# Mutations in a minibinder against a Mucor ribosomal protein/NADH dehydrogenase domain-containing protein

A tyrosine on a helix, close to an open strand edge, marked the binding site on the target, a ribosomal protein/NADH dehydrogenase domain-containing protein from Mucor. The binder was a 90-residue miniprotein. All structures and binding effects described here were computed, and only experiments could confirm them.

Target sequence: MSALKSQLKGLKELRLQFCQTSPSSSGLRDFVAKNYISIKQANPELPILVREASGIEARAFARFDKGVERKVILQNASAQEIENTLAQLTKSA

Starting binder sequence: GSEAEKRALLRQAKAALRQVEGPNEEKYYNKAKGLLKKIKKKFPHHFMASVMIKYVKKRDKAKKAKDKKAEKKYRKALKILGESEYEVVQ

Co-folded model of the target and the binder:
């Protein structure tokens, strides 16, 4: 079971950004379509900002206490790679 | 412009979806479904509208099958999507 479907201690915000049509964002789109609801159910108070824009690079930002923020590029990643990467991104520092 | 219309239609659909677990749930469900169909027709690449329509189809299938547990699950999913912090950025 992915760590993203349990309570994410210390995480203040998760932002997911991708292109709505490009093949390079397809993994992140698929990840969101499959997992958004279960992540929200496990983390109802966590803001998960989902943003689509034409031509942008697939990416994610995790914000923590004291203004700490981490970013990853998710371009061309599979949904499984994204799940693993976001589990690491969202762990407390 | 068309970005403003896209945002306004999604906002209206989400507002209706937030009420699909309350009184008059069928009325608000049908309102959201109509708005999502309009979004899909005018903006066929709208990712979140496509996700919402997927759950509309699952909910309708569950209701036709008289599967009340699945229907309730998919109504809850649609309400969560109605509460989502989703945005189209230019």
């Amino acid at each position: 079971m992915s760590a993203l479907k349990s309570q994410l201690k210390g995480l203040k915000e998760l932002r997911l950004q991708f292109c709505q049509t490009s093949p390079s964002s397809s993994g992140l789109r698929d990840f969101v379509a499959k997992n958004y609801i279960s992540i929200k159910q496990a983390n109802p108070e966590l803001p998960i900002l989902v943003r689509e824009a034409s031509g942008i690079e697939a990416r994610a930002f995790a914000r923590f206490d004291k203004g700490v923020e981490r970013k990853v590029i998710l371009q061309n990643a599979s949904a499984q790679e994204i799940e693993n990467t976001l589990a690491q991104l969202t762990k407390s520092a | 412009g068309s970005e403003a219309e896209k945002r306004a239609l999604l906002r209206q659909a989400k507002a209706a979806l937030r009420q699909v677990e309350g009184p008059n749930e069928e009325k608000y469900y049908n309102k959201a479904k109509g708005l999502l169909k309009k979004i899909k027709k005018k903006f066929p690449h709208h990712f979140m509208a496509s996700v919402m329509i997927k759950y509309v189809k699952k909910r309708d299938k569950a209701k036709k099958a008289k599967d009340k547990k699945a229907e309730k699950k998919y109504r809850k999913a649609l309400k969560i999507l109605g509460e989502s912090e989703y945005e189209v950025v230019q």

In the starting model, that tyrosine, Y36, and the nearby target residues I37, K40 and Q41 formed a surface covered by binder A77, I80, L81 and S84. From the binder's third helix, F47 reached target F18, R29, V32 and A33. Binder residues 85 to 89 ran alongside the target strand, with main-chain hydrogen bonds to its V50 and E52. Each step mutated the parent sequence, meaning the best binder up to that point.

Step 1. S84A, in the loop after the binder's fourth helix, was predicted to improve binding. Alanine lay against target Y36 as serine had, and binder I80 gained a contact with the same tyrosine. A methyl group may have suited the aromatic surface better than a hydroxyl, which is costly to shield from water without a hydrogen-bond partner. The mutation was carried forward.

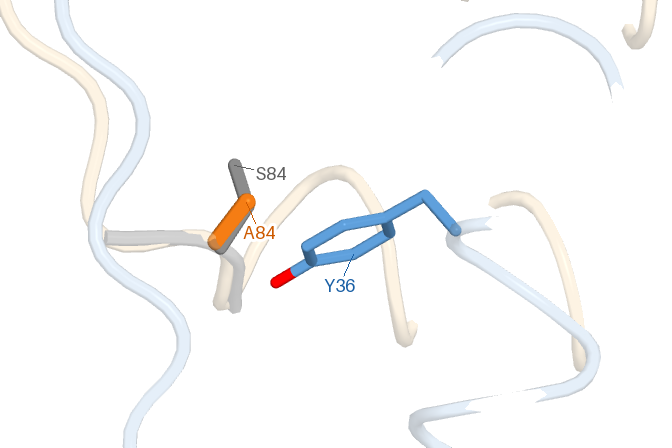
S84A beside target Y36, with the old side chain in gray, the new one in orange and the target residue in blue. These views use one predicted model apiece and draw its polar contacts as dashes; the text counts only contacts that most of the models share.

Step 2. V89Q, near the binder's C terminus, left predicted binding about the same. Glutamine kept the main-chain hydrogen bond with target E52 and the contact with target A53, but not valine's contact with target R51. Binder Y86 also let go of target E52. The lost interactions apparently contributed little on balance, and the parent sequence was retained.

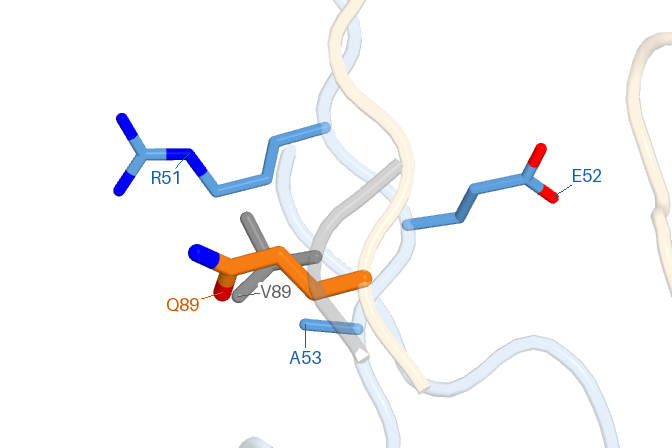
V89Q with target R51, E52 and A53.

Step 3. With Y86S, in the binder's strand, predicted affinity increased. Tyrosine had rested against target V50 and E52 and hydrogen-bonded to the latter, whereas serine only grazed V50. Binder M48 now reached target V50, so removing the bulky ring may have let the third helix settle against this hydrophobic part of the strand. Y86S joined S84A in the parent sequence.

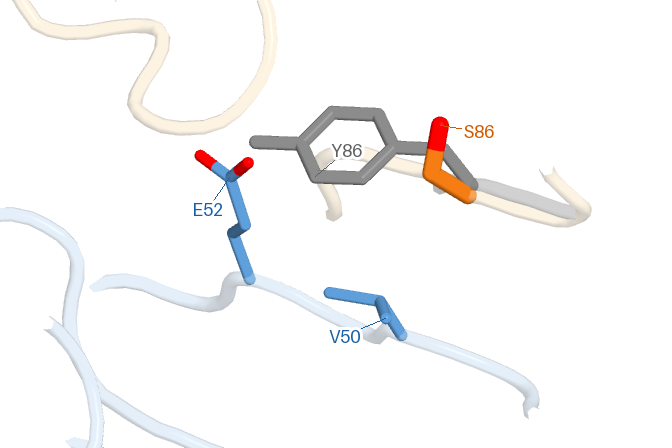
Y86S with target V50 and E52.

Step 4. V89A had no appreciable predicted effect. Shortening the side chain removed its contact with target R51, while the main-chain hydrogen bond with target E52 persisted. As with glutamine, this suggested that valine's contact with the arginine was dispensable. The mutation was not kept.

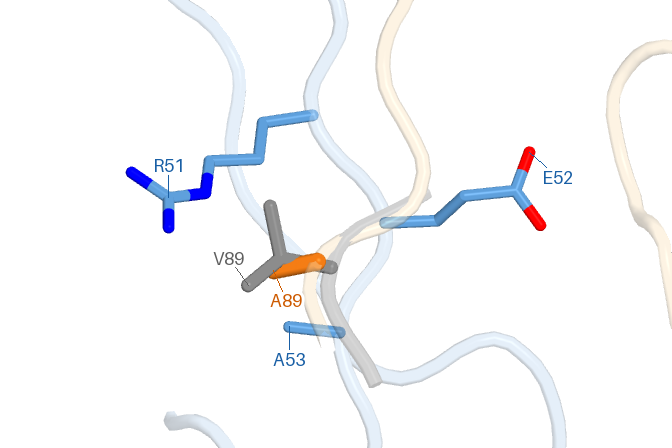
V89A near target R51, E52 and A53.

Step 5. F47Y and V51Y, made together in the third helix, left the modelled interaction essentially unchanged. Binder Y47 kept phenylalanine's contacts and added hydrogen bonds to the backbone of target R29 and A33. Binder Y51 spread from target A33 to V32, Y36 and I37, hydrogen-bonding to the backbone of V32 and A33. Binder Q90 gained a main-chain bond with target S54, while binder M48 lost target V50. The cost of taking polar groups out of water may have offset the new bonds. Neither mutation was retained.

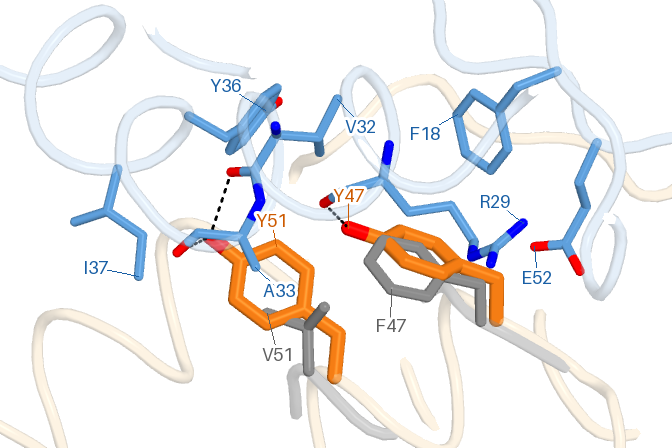
F47Y and V51Y with target F18, R29, V32, A33, Y36, I37 and E52.

Step 6. Predicted affinity held steady with F47V. Valine still met target F18 and R29, and touched target E52 in place of V32. Elsewhere, binder H46, M48 and V89 gained interactions with target E52, Y36 and Q20, respectively, while binder I80 lost target Y36 and binder V89 lost target R51. This rearrangement may have compensated for the missing ring. The parent sequence kept phenylalanine.

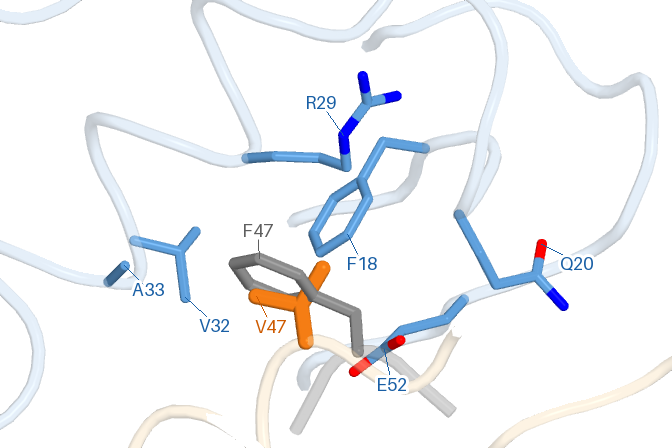
F47V among target F18, Q20, R29, V32, A33 and E52.

Step 7. The predicted effect of E87P, in the binder's strand, was neutral. Proline, which has no amide hydrogen to donate, leaned on target R51 but lacked glutamate's main-chain bonds with target V50 and E52. The flanking main-chain bonds from binder E85 and V89 also disappeared, as did the contact of binder V88 with target E52, while binder F47 gained target A33. The contacts did not explain why so much lost pairing cost so little. The mutation was set aside.

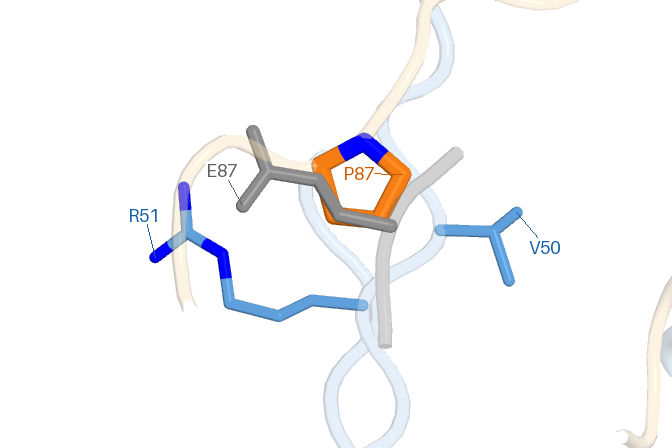
E87P alongside target V50 and R51.

Step 8. When I80Q in the fourth helix was combined with S86G in the strand, predicted binding was far weaker. Isoleucine had covered target Y36, I37, K40 and Q41, whereas glutamine only contacted K40 and made a backbone hydrogen bond to Y36. Glycine scarcely reached target L49. Binder Y55 lost target I37, and binder E87 lost its pairing with the target strand. Reduced hydrophobic cover, a more flexible strand or both could have been responsible. Both mutations were discarded.

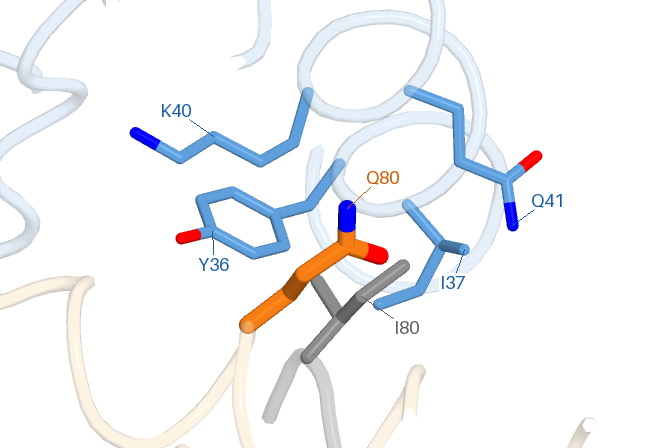
I80Q with target Y36, I37, K40 and Q41.

Step 9. L81K in the fourth helix and Q90R at the C terminus were together predicted to impair binding severely. Leucine had sat against target Y36 and I37, while glutamine had only brushed target Q20 and S54. The mutant could not be placed reliably on the target, so its contacts were unknown. A charge facing the hydrophobic patch was a plausible cause, although L81K was not tested alone. The parent sequence stood.

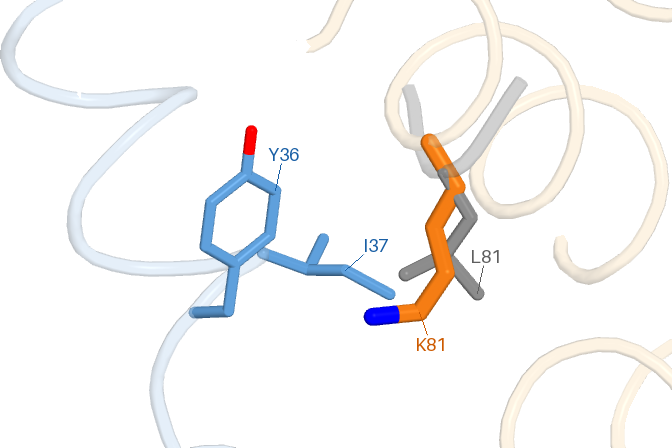
L81K with target Y36 and I37.

Step 10. With L10M in the first helix and A77S in the fourth, the modelled interaction got stronger. Neither residue at binder position 10 made lasting contact with the target, and serine at 77 touched target I37 as alanine had. Binder S86 came to rest on target V50, and binder I80 lost target Y36. These small shifts did not clearly explain the gain, which could not be assigned to either mutation. Both entered the parent sequence.

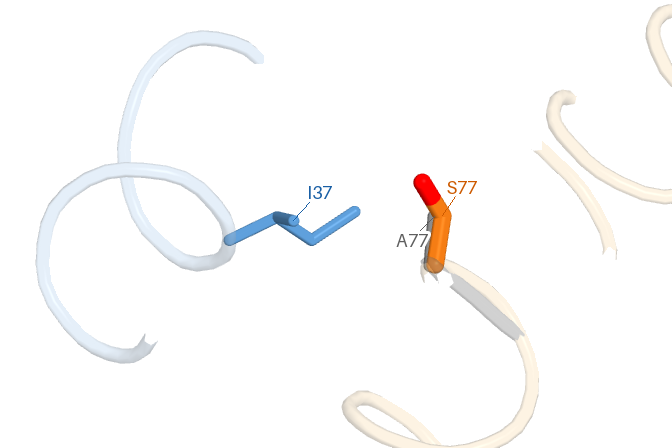
A77S next to target I37.

Step 11. K54E in the third helix, paired with I80Y, decreased predicted affinity. Glutamate gave up lysine's marginal contact with target A33. Tyrosine kept target K40 and Q41 but lost I37, as glutamine had in step 8. Isoleucine may therefore have fitted best against target I37, though a second mutation, here a charge reversal, accompanied it being replaced each time. The pair was dropped.

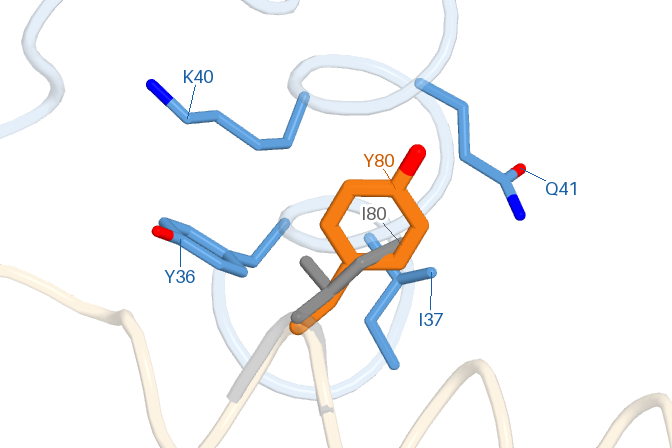
I80Y with target Y36, I37, K40 and Q41.

Step 12. Q90H made little difference to predicted binding. In the current parent sequence, glutamine contacted target A53 and hydrogen-bonded with target Q20 and S54, whereas histidine merely skimmed A53. Binder F47 and V89 gained contacts with target A33 and A53, respectively. Hydrogen bonds at a chain end, which tends to be mobile, were probably worth little. Glutamine was retained.

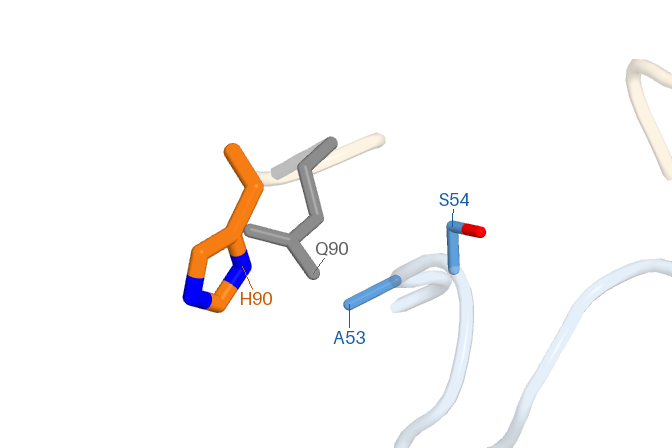
Q90H near target A53 and S54.

Step 13. For A49S, in the third helix, the predicted effect was negative. Neither side chain engaged the target consistently. Binder S86 lost target V50, while binder F47 and I80 gained target A33 and Y36, respectively. The contacts offered no clear explanation, but serine's lower helix propensity could have acted indirectly. The mutation was not adopted.

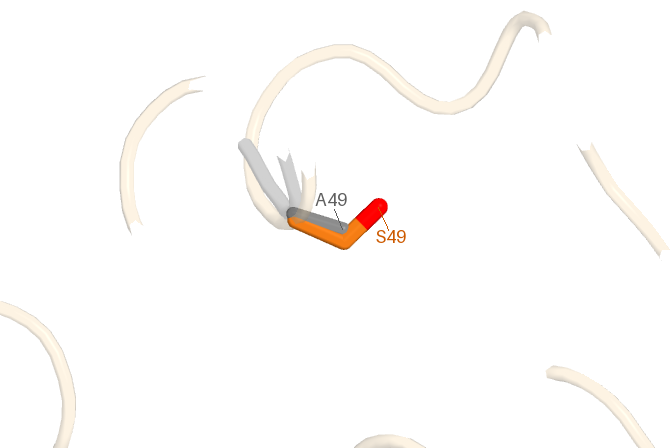
A49S, with no target residue close enough to be drawn.

Step 14. F47L weakened the modelled interaction. Leucine kept the contacts with target F18, R29 and V32 and the backbone hydrogen bond to target E52, but no longer lay against E52. Binder S86 lost target V50, and binder V88 gained target Q20. Since the smaller valine had been tolerated in an earlier parent sequence, shape or the response of neighboring residues seemed more important than size. Phenylalanine stayed.

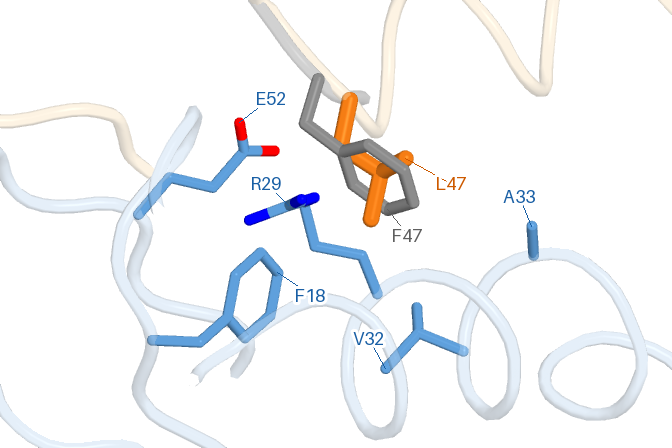
F47L among target F18, R29, V32, A33 and E52.

Step 15. Q90M was predicted to leave binding much as it was. Methionine lost glutamine's hydrogen bonds and made only glancing contact with target A53 and S54. Like histidine, it suggested that the terminal residue contributed little. The parent sequence was unchanged.

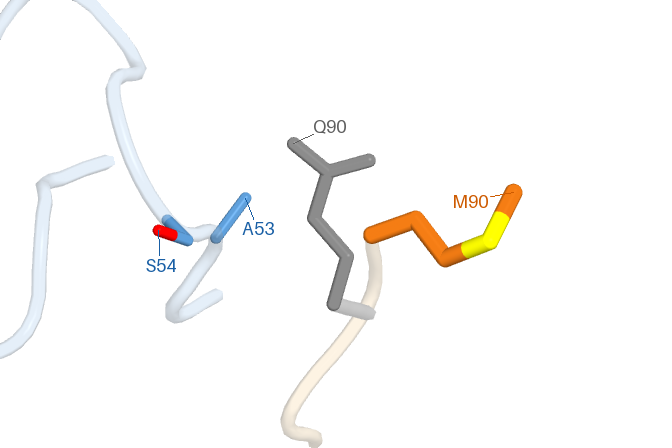
Q90M beside target A53 and S54.

Step 16. After V89Y, predicted affinity remained similar. Tyrosine preserved valine's contact with target R51 and its main-chain bond with target E52, and added main-chain bonding with target S54. Small, polar and aromatic replacements had thus all been neutral, consistent with a position where side-chain identity mattered little. Valine was kept.

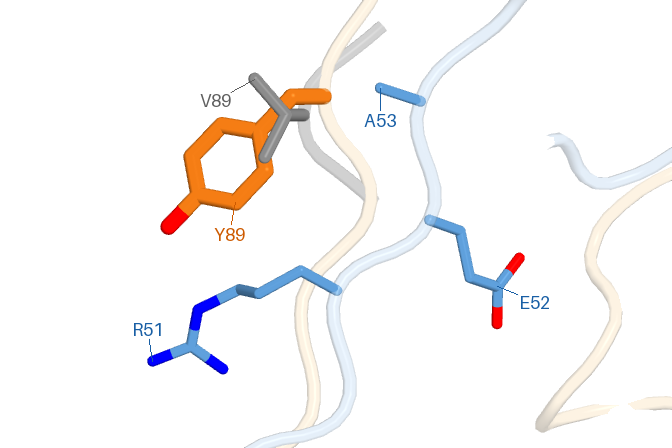
V89Y with target R51, E52 and A53.

Step 17. F47K made predicted binding much weaker. Lysine still reached target F18 and R29 and kept the backbone hydrogen bond to target E52, but lost the ring's packing against target V32 and E52. A positive charge in a largely hydrophobic site, next to an arginine, probably incurred both a desolvation cost and repulsion. The mutation was rejected.

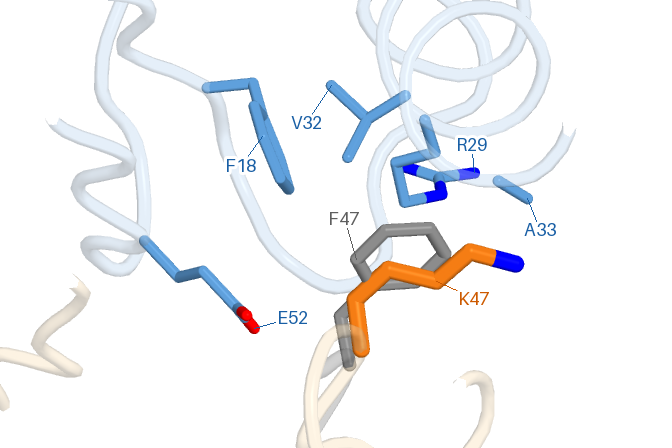
F47K with target F18, R29, V32, A33 and E52.

The best design overall was the parent sequence established in step 10, carrying L10M, A77S, S84A and Y86S. Its predicted binding was far stronger than that of the starting binder, and its interface was modelled with confidence.

Final binder sequence: GSEAEKRALMRQAKAALRQVEGPNEEKYYNKAKGLLKKIKKKFPHHFMASVMIKYVKKRDKAKKAKDKKAEKKYRKSLKILGEAESEVVQ

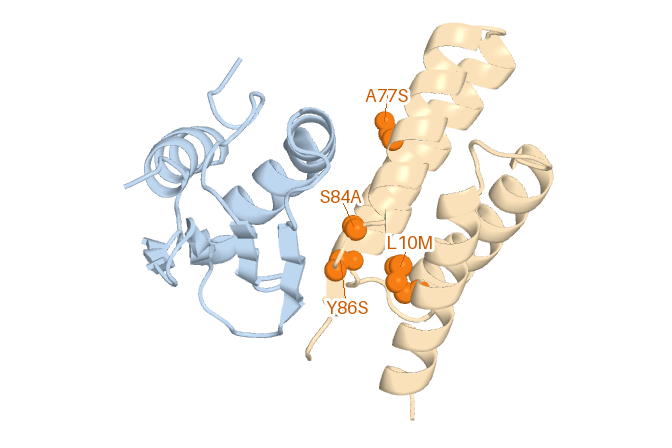
The final complex, with the target in pale blue, the binder in pale orange and the side chains that differ from the start as orange spheres.

Taken together, the predictions favored hydrophobic cover of two target patches. Around target Y36 and I37, they favored aliphatic side chains at binder positions 80 and 81 and alanine at 84, with serine accepted at 77 alongside L10M. Every variant that replaced I80 or L81 had weaker predicted binding, although each carried a second mutation. Against target F18, R29 and V32, phenylalanine suited binder position 47. Valine was comparable, as was tyrosine together with V51Y, but leucine was not, so hydrophobicity alone appeared insufficient.

Along target V50 to E52, the favored design paired through its main chain and had a small serine in place of tyrosine at binder position 86. Even so, proline at 87 was tolerated, and binder positions 89 and 90 accepted every side chain tried. Extra hydrogen bonds did not by themselves increase predicted affinity. The predictions argued against serine at binder position 49 and, most strongly, against lysine at 47, with a likely similar penalty for polar or charged side chains at 80 and 81.